Editing an antibody Fv against a Leucobacter DUF3892 protein

The target was a DUF3892 domain-containing protein from an unclassified Leucobacter.

Target sequence: MMFEITAVRYGGARKTEQTITRYQLRNPETGVVSEADKETLVEWVDAGTRAYVGDGPDRAWLRVVRSFPNYLRTQADADEKNNLTSLAEF

Starting heavy and light chains, each numbered sequentially: VH: QVQLQQSGADLVRPGASVKLSCTASGFTIKNQDMHWVKQRPEQGLEWIGRIDAKNGETKYAPKFQDKATLTADTSSNTAYLQLSSLTSEDTAVYYCGRLYYKFSWGQGTTLTVSS VL: DIVMTQSQKLMSTSVGDRVSITCKASQIVSYFLAWYQQKPGQSPKPLIYLASSRETGVPDRFTGSGSGTDFTLTINNVQSDDLADYFCLQINSVPLTFGAGTKLELK

Computed backbone of the complex, before any changes:
């Protein structure tokens, strides 16, 4: 299962990858849009779900960062345009 | 107000083609996946396919692969369903819209294929 | 194709009852299951997404449960406005597939 992350929602004033609380998801195969909270998406990515930011060959994949609580970030080799904090808020 | 206005009811002969339209207001289709669904009273709901209006990429259910063609015109904010080689099996109500999250469907278009 | 089976085509109920409508997938669809309501002459209306999340404006007497292959829509305290067709939709994989529907009517 693969999801494009298309928008984010922050839980507080600071807008960082750690402070994101919800994600808007698009399945690129079905064209169906949904949303998930951070805990759910962390579980999915840990279980092998692939999630990314960006379009086509420029996509940046998400990974789980072990923290209290765990959170998601784009991998280090991603274009800065293709990171979670560059997305629209919803 | 989000709305999807579908073209009016149509009566067509077998063997013809028809192009149904679905015009959005209150949102732009450019960044949307637009879905089409067929409904017959005794056969229920069938997903025809979807189009990514940003780039024109389509996915179809296998039974509609040779029947349906989806297009989108972002300048008119309109999605289209073309049905070819019409038969009585194509008599149905056709819905367009966004499925699942931020759901919105049009009012439906009744297509009747009759001799 | 993933076949979605709603074993009950018609359910008779009374106002105030609790009703459970089931949907089974022929393959695992995880949580990627939605429920829709349709009244005669109207477009389908969304109720539930991700198997258990209510759409905005849907009363809390509608609850969705299940994951994997077995799903249930439960309507508590049925009201006359709830008399409609109910169908599930899997959005796990192409082609998207609907259940055949369950009609809820007064006895």
């Amino acid at each position: 299962m693969m999801f494009e992350i298309t928008a984010v929602r922050y839980g507080g004033a600071r807008k960082t990858e750690q402070t994101i609380t919800r994600y808007q998801l698009r399945n690129p195969e079905t064209g169906v849009v949904s949303e998930a909270d951070k805990e759910t998406l962390v579980e999915w990515v840990d279980a092998g779900t692939r999630a990314y930011v960006g379009d086509g060959p420029d996509r940046a994949w998400l990974r789980v960062v072990r923290s209290f609580p765990n959170y998601l970030r784009t991998q280090a080799d991603a274009d800065e345009k293709n990171n979670l904090t560059s997305l629209a808020e919803f | 107000q989000v709305q999807l206005q579908q073209s009016g009811a149509d009566l067509v002969r077998p063997g013809a083609s028809v192009k149904l339209s679905c015009t959005a207001s209150g949102f732009t289709i450019k960044n949307q996946d637009m879905h089409w669904v067929k409904q017959r009273p005794e056969q229920g709901l069938e997903w025809i396919g979807r189009i990514d209006a940003k780039n024109g990429e389509t996915k179809y259910a296998p039974k509609f692969q040779d029947k349906a063609t989806l297009t989108a015109d972002t300048s008119s904010n309109t999605a289209y369903l073309q049905l070819s080689s019409l038969t009585s099996e194509d008599t149905a109500v056709y819905y367009c819209g966004r499925l699942y999250y931020k759901f919105s469907w049009g009012q439906g278009t009744t297509l009747t294929v009759s001799s | 194709d993933i076949v979605m089976t709603q074993s009950q085509k018609l359910m008779s109920t009374s106002v105030g009852d609790r009703v459970s409508i089931t949907c089974k997938a022929s393959q695992i669809v995880s949580y990627f299951l939605a429920w829709y309501q349709q009244k005669p002459g109207q477009s389908p209306k969304p109720l539930i997404y991700l198997a258990s999340s209510r759409e905005t404006g849907v009363p809390d007497r509608f609850t969705g449960s299940g994951s994997g292959t077995d799903f249930t829509l439960t309507i508590n305290n049925v009201q006359s406005d709830d008399l409609a067709d109910y169908f599930c939709l899997q959005i796990n994989s192409v082609p998207l597939t609907f259940g055949a529907g369950t009609k809820l009517e007064l006895k």

All structures and binding effects here came from computation rather than measurement.

Round 1. Under light N92T, predicted binding was essentially unaffected. In CDR-L3, Asn92 had only grazed target Met1, Asn27 and Thr30. Threonine settled against Met1, and heavy Tyr101 picked up target Gln24, but these contacts brought no clear benefit. The starting design remained the current lead.

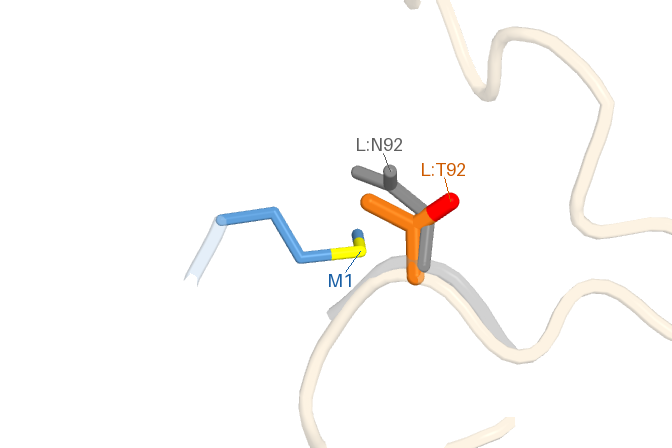
Light N92T beside target Met1, with the old side chain gray, the new one orange and target residues blue. Each close-up shows one of several predicted models, with close polar atoms joined by dashes; some don't hold up in repeat predictions, and the text doesn't count them.

Round 2. Once heavy K54Y and light I91S and V94Y were introduced, the binder was predicted to bind far more loosely. Heavy Lys54 had formed a salt bridge with target Asp55, while light Ile91 and Val94 had rested on target Val32 and Thr30. The variant had no reliable pose, and the lost charge could not be separated from the size changes. We discarded it.

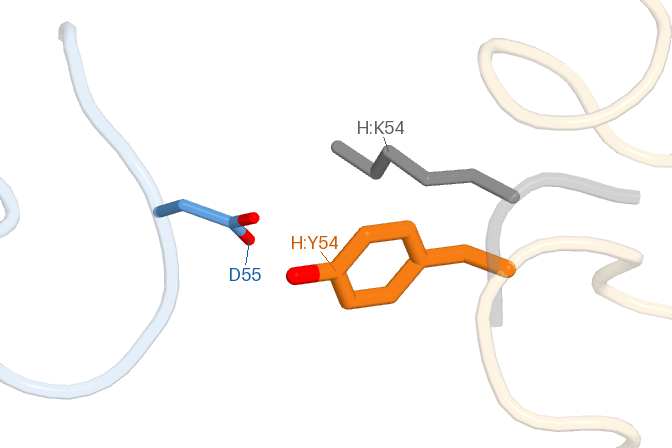
Heavy K54Y near target Asp55, with the variant laid onto the earlier pose.

Round 3. Next came heavy H35I, which appeared in the model to impair binding. His35, in CDR-H1, had hydrogen-bonded to the backbone of target Gly31. Isoleucine's hydrocarbon side chain cannot do that, and it found no lasting contact instead, which may explain the loss. Histidine stayed.

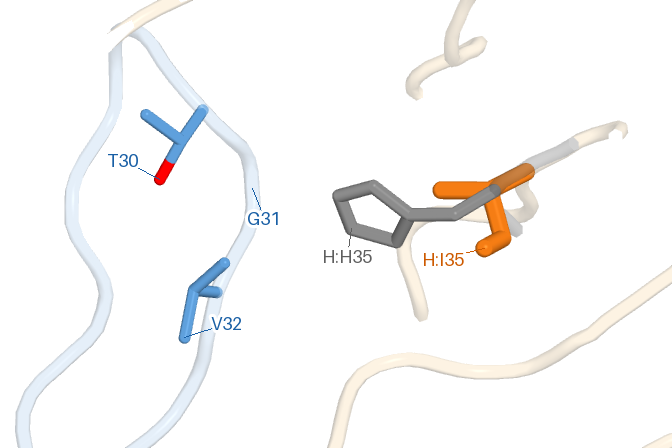
Heavy H35I with target Thr30, Gly31 and Val32.

Round 4. Heavy D33G probably impaired binding, according to the prediction. Asp33, also in CDR-H1, had paired with target Arg26 and lain against Gly31. Glycine left no side chain for either job, and the complex could not be modeled with confidence. We kept aspartate.

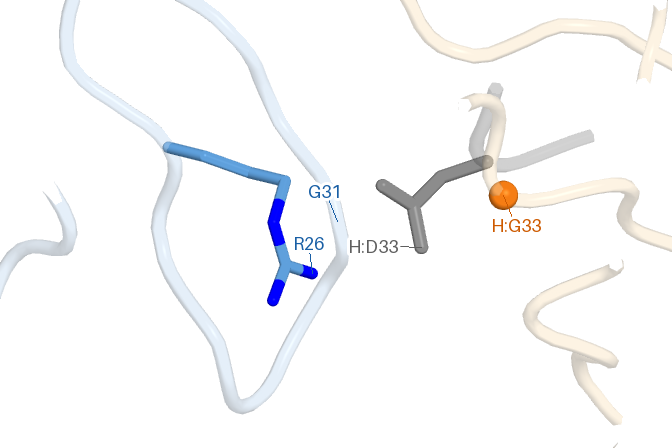
Heavy D33G with target Arg26 and Gly31.

Round 5. After heavy L99I, predicted affinity improved. Leu99, in CDR-H3, had hardly reached target Val32, whereas isoleucine packed against it. The two isomers are similarly hydrophobic, so branching closer to the backbone presumably gave a better fit against this strand. The variant became the current lead.

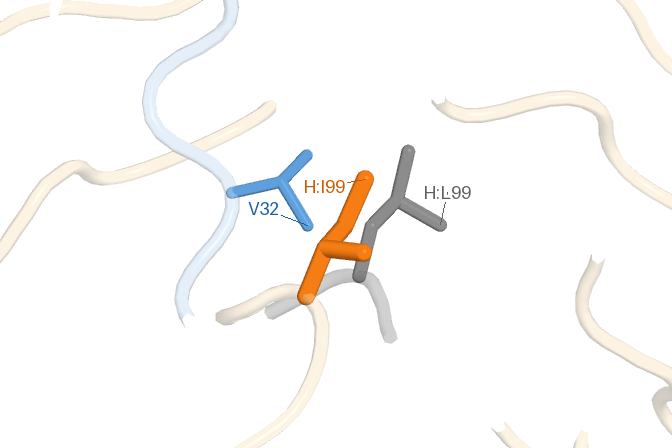
Heavy L99I beside target Val32.

Round 6. Within the binder, heavy D33S and I99A together with light L50I decreased computed affinity. Heavy Ser33 still touched target Gly31 but lost the Arg26 salt bridge. Heavy Ala99 kept Val32 and added a backbone hydrogen bond to Val33, while light Ile50 let go of Ser34. Elsewhere, new hydrogen bonds appeared, but heavy His35 and Lys59 lost target Gly31 and Glu29. The missing salt bridges were plausible causes, though no edit was isolated, and none was kept.

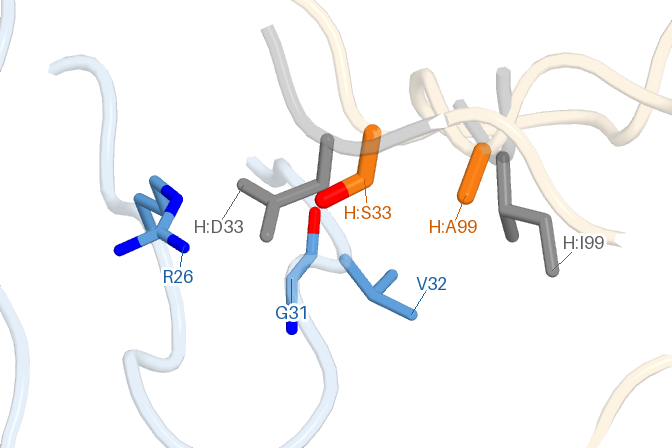
Heavy I99A and D33S with target Arg26, Gly31 and Val32.

Round 7. Under light L96Y, predicted binding was far worse. Leu96, in CDR-L3, had sat against Thr30 in a target loop. No dependable pose emerged with tyrosine, perhaps because its ring needed more room than this spot offered. Leucine stayed.

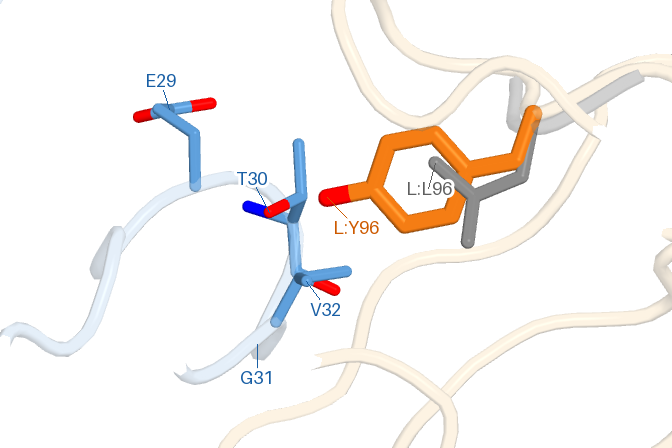
Light L96Y laid onto the earlier pose, with target Glu29 through Val32.

Round 8. Once heavy D52N was made, the binder was predicted to bind far more tightly. Asp52, in CDR-H2, had formed a salt bridge with target Arg26; neutral asparagine simply packed against it. Heavy Ile99 gained a backbone hydrogen bond to target Val33, and heavy Tyr100 bonded to Gln24, although some packing was lost elsewhere. With heavy Asp33 already serving Arg26, another carboxylate may have cost more to bury than it returned. This became the current lead.

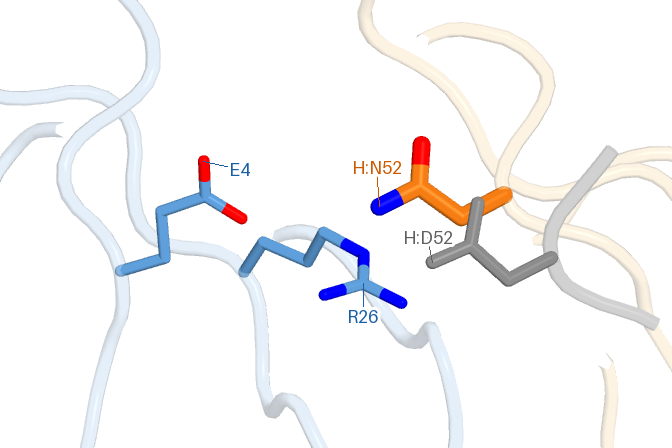
Heavy D52N with target Glu4 and Arg26.

Round 9. We then modeled heavy D33N, and it appeared to impair binding severely. Asparagine kept roughly aspartate's shape but gave up the charge that paired with target Arg26, and no trustworthy pose resulted. With heavy position 52 already neutral, this salt bridge apparently could not be spared. The edit was dropped.

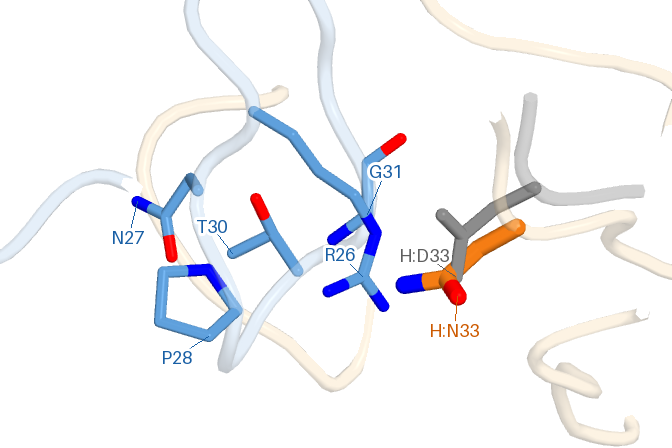
Heavy D33N laid onto the earlier pose, with target Arg26, Asn27, Pro28, Thr30 and Gly31.

Round 10. Heavy I99R and Y101K with light L96R probably weakened binding greatly, the calculation suggested. Heavy Ile99 and Tyr101 had lined the target strand from Val32 to Glu35, and light Leu96 had covered Thr30. Long, positive side chains likely suited these close packing sites poorly, but without a credible pose or separate tests, the blame could not be assigned. We kept none.

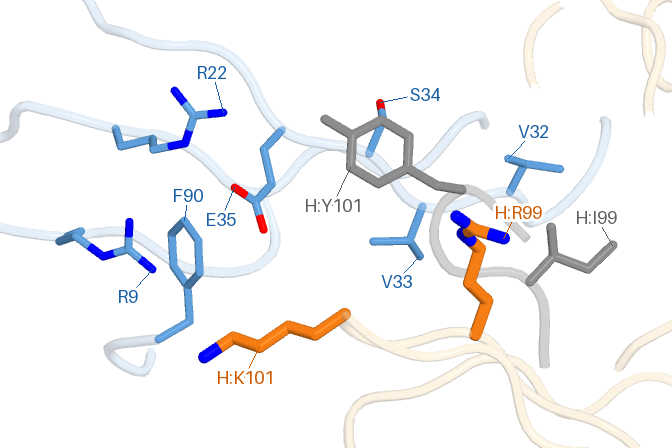
Heavy Y101K and I99R laid onto the earlier pose, with target Arg9, Arg22, Val32 through Glu35, and Phe90.

Round 11. After heavy R50W, predicted affinity was greatly reduced. Arg50, in CDR-H2, had hydrogen-bonded to the backbone of target Pro28 and Glu29, despite lying near the like-charged Arg26. Tryptophan removed that repulsion, packed along Glu29 to Gly31, and bonded to the Glu29 and Thr30 backbone. However, the Pro28 bond disappeared, as did heavy Tyr101's backbone bond to target Val33, suggesting that the bulky ring disturbed the alignment. Arginine stayed.

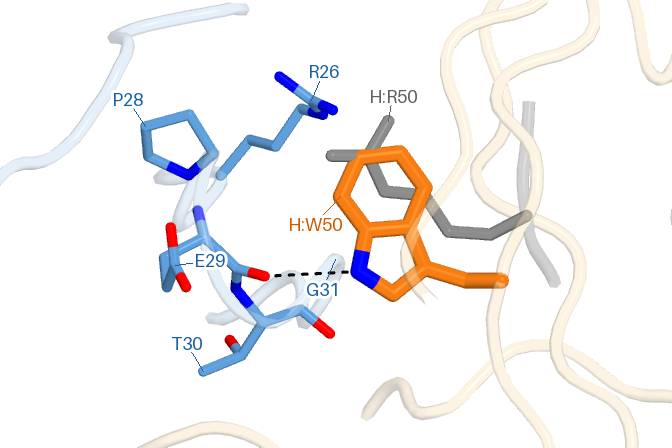
Heavy R50W with target Arg26 and Pro28 through Gly31.

Round 12. In the light chain, S30Y, I91D and N92L together increased computed affinity. Ser30, in CDR-L1, had made no lasting contact, but tyrosine reached target Met1 and Trp44. Light Leu92 packed on Met1 and made a backbone hydrogen bond to Asn27, while light Asp91 touched Val32 as isoleucine had. Heavy Tyr101 also gained a hydrogen bond to target Glu35. Covering the hydrophobic Met1 and Trp44 plausibly helped, though the credit belonged to the set, which gave us the current lead.

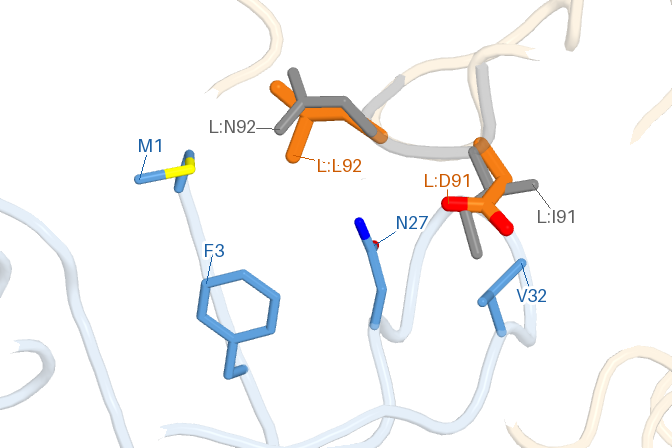
Light N92L and I91D with target Met1, Phe3, Asn27 and Val32, the old binder laid onto the new pose.

Round 13. Under light Y31K, V94I and L96V, predicted binding was much worse. Tyr31 had packed against target Trp44 and bonded to the Glu35 backbone; lysine did neither. Light Ile94 and Val96 both still touched target Thr30. Despite some new contacts, heavy Ile99 and Tyr101 lost their backbone bonds to target Val33, and heavy Tyr100 lost Gln24. The missing aromatic ring was a suspect, but was not tested alone. We discarded the set.

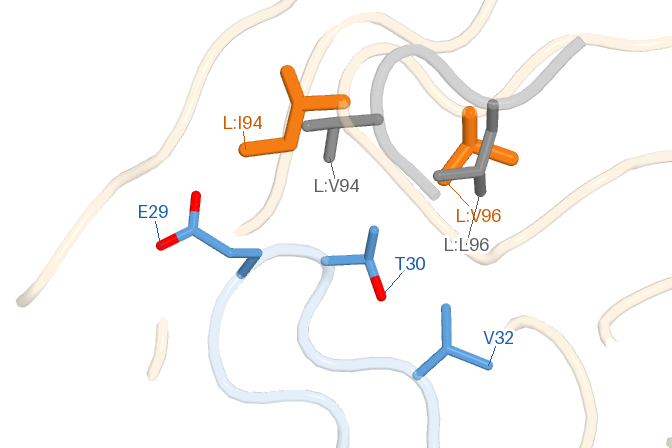
Light V94I and L96V with target Glu29, Thr30 and Val32.

Round 14. Once heavy Y101H was in place, the binder was expected to bind far more loosely. Histidine preserved the backbone bond to target Val33 and the packing on Ser34 and Glu35. It lost tyrosine's hydrogen bond to Gln24, however, and now bonded to Glu35 through that residue's backbone. Light Tyr30 and Tyr31 also came away from target Trp44. Tyrosine's longer reach seemed to matter, and we retained it.

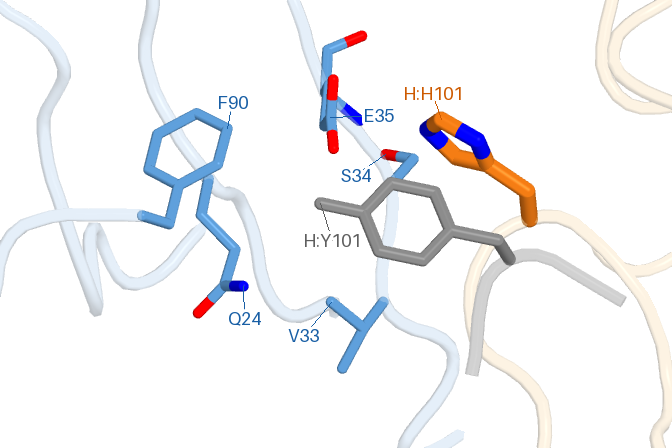
Heavy Y101H with target Gln24, Val33, Ser34, Glu35 and Phe90.

Round 15. Here the edit was heavy D33E, which appeared in the model to harm binding greatly. Glutamate kept the salt bridge to target Arg26 and added packing on Thr30, but heavy Arg50 lost its hold on target Pro28 and Thr30. The extra methylene may have displaced that neighbor, so the position evidently needed aspartate's length as well as its charge. We dropped the edit.

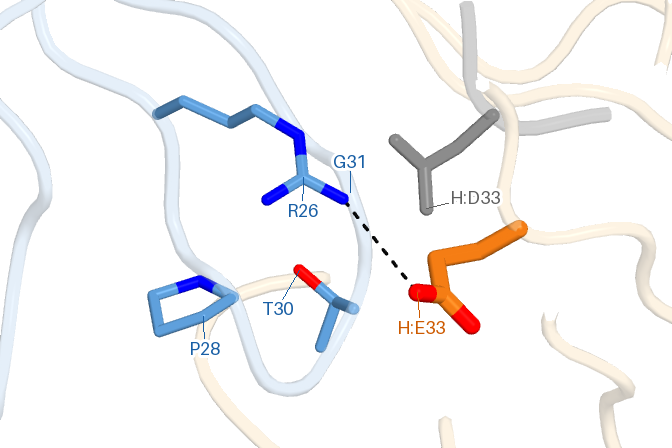
Heavy D33E with target Arg26, Pro28, Thr30 and Gly31.

Round 16. Heavy Y100S probably cost a great deal of affinity, going by the prediction. Tyr100, in CDR-H3, had packed on target Val33 and hydrogen-bonded to Gln24. Serine still touched Val33 but was apparently too short for Gln24. Light Tyr30 also lost target Trp44, and light Tyr31 its Glu35 bond, hinting that this ring helped position both chains. Tyrosine stayed.

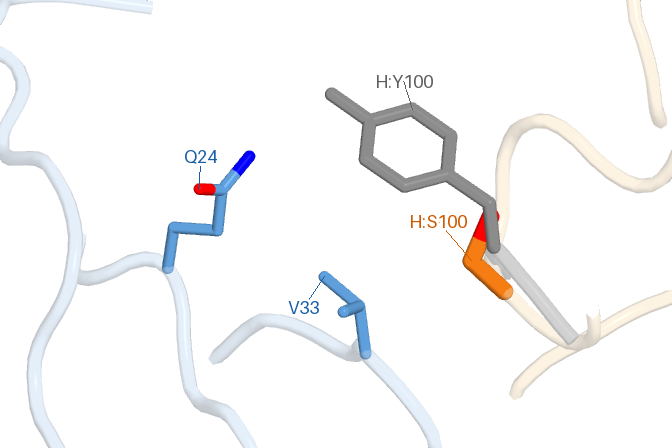
Heavy Y100S with target Gln24 and Val33.

Round 17. After heavy E57L, predicted affinity was about unchanged. Glu57, in CDR-H2, had merely brushed target Pro28, and leucine made no persistent contact, so the position seemed peripheral. The current lead stood.

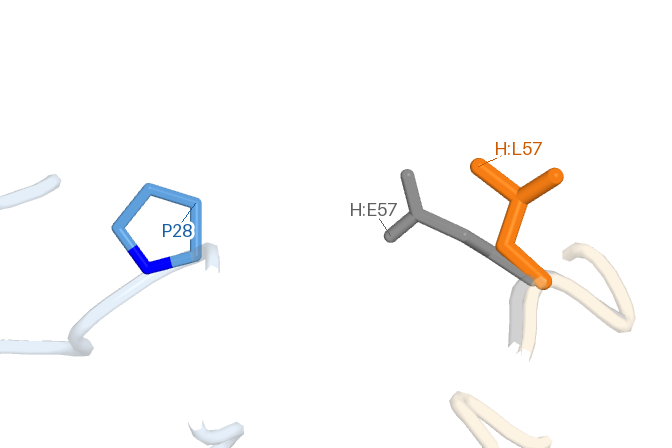
Heavy E57L near target Pro28.

The best design overall came from round 12 and carried heavy D52N and L99I with light S30Y, I91D and N92L. It was predicted to bind far better than the start, with a confidently modeled interface.

Final sequences: VH: QVQLQQSGADLVRPGASVKLSCTASGFTIKNQDMHWVKQRPEQGLEWIGRINAKNGETKYAPKFQDKATLTADTSSNTAYLQLSSLTSEDTAVYYCGRIYYKFSWGQGTTLTVSS VL: DIVMTQSQKLMSTSVGDRVSITCKASQIVYYFLAWYQQKPGQSPKPLIYLASSRETGVPDRFTGSGSGTDFTLTINNVQSDDLADYFCLQDLSVPLTFGAGTKLELK

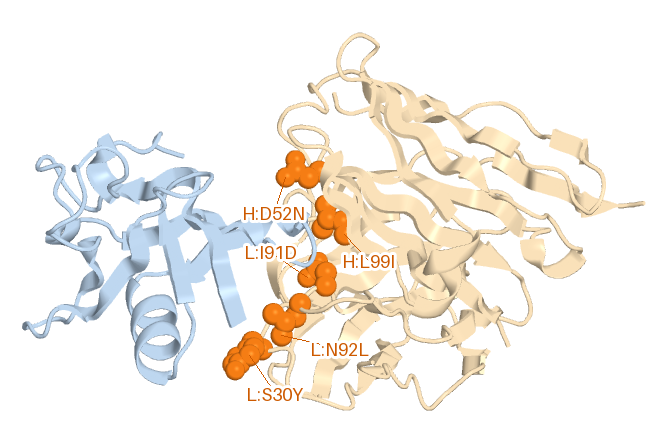
The final complex, with the target pale blue, the binder pale orange and side chains changed from the start as orange spheres.

So what did this target want? At target Arg26, the predictions favored aspartate at heavy 33 and neutral asparagine at heavy 52. Around the Pro28 to Thr30 loop, they favored heavy Arg50 and His35 as backbone partners, although the histidine's bond did not persist in the final model. Aliphatic light Val94 and Leu96 covered Thr30, and heavy Lys54 and Lys59 paired with target Asp55 and Glu29.

Along the target strand from Val32 to Glu35, the predictions favored isoleucine at heavy 99 and tyrosines at heavy 100 and 101, combining packing, backbone pairing and hydrogen bonds to Gln24. Over target Met1, Phe3 and Trp44, they favored aromatic light residues 30 to 32 and Leu92, on evidence from contacts and grouped edits. They disfavored removing or lengthening heavy Asp33's acidic side chain, shrinking the CDR-H3 tyrosines, putting large rings at heavy 50 or light 96, and loading the packing sites with positive charge.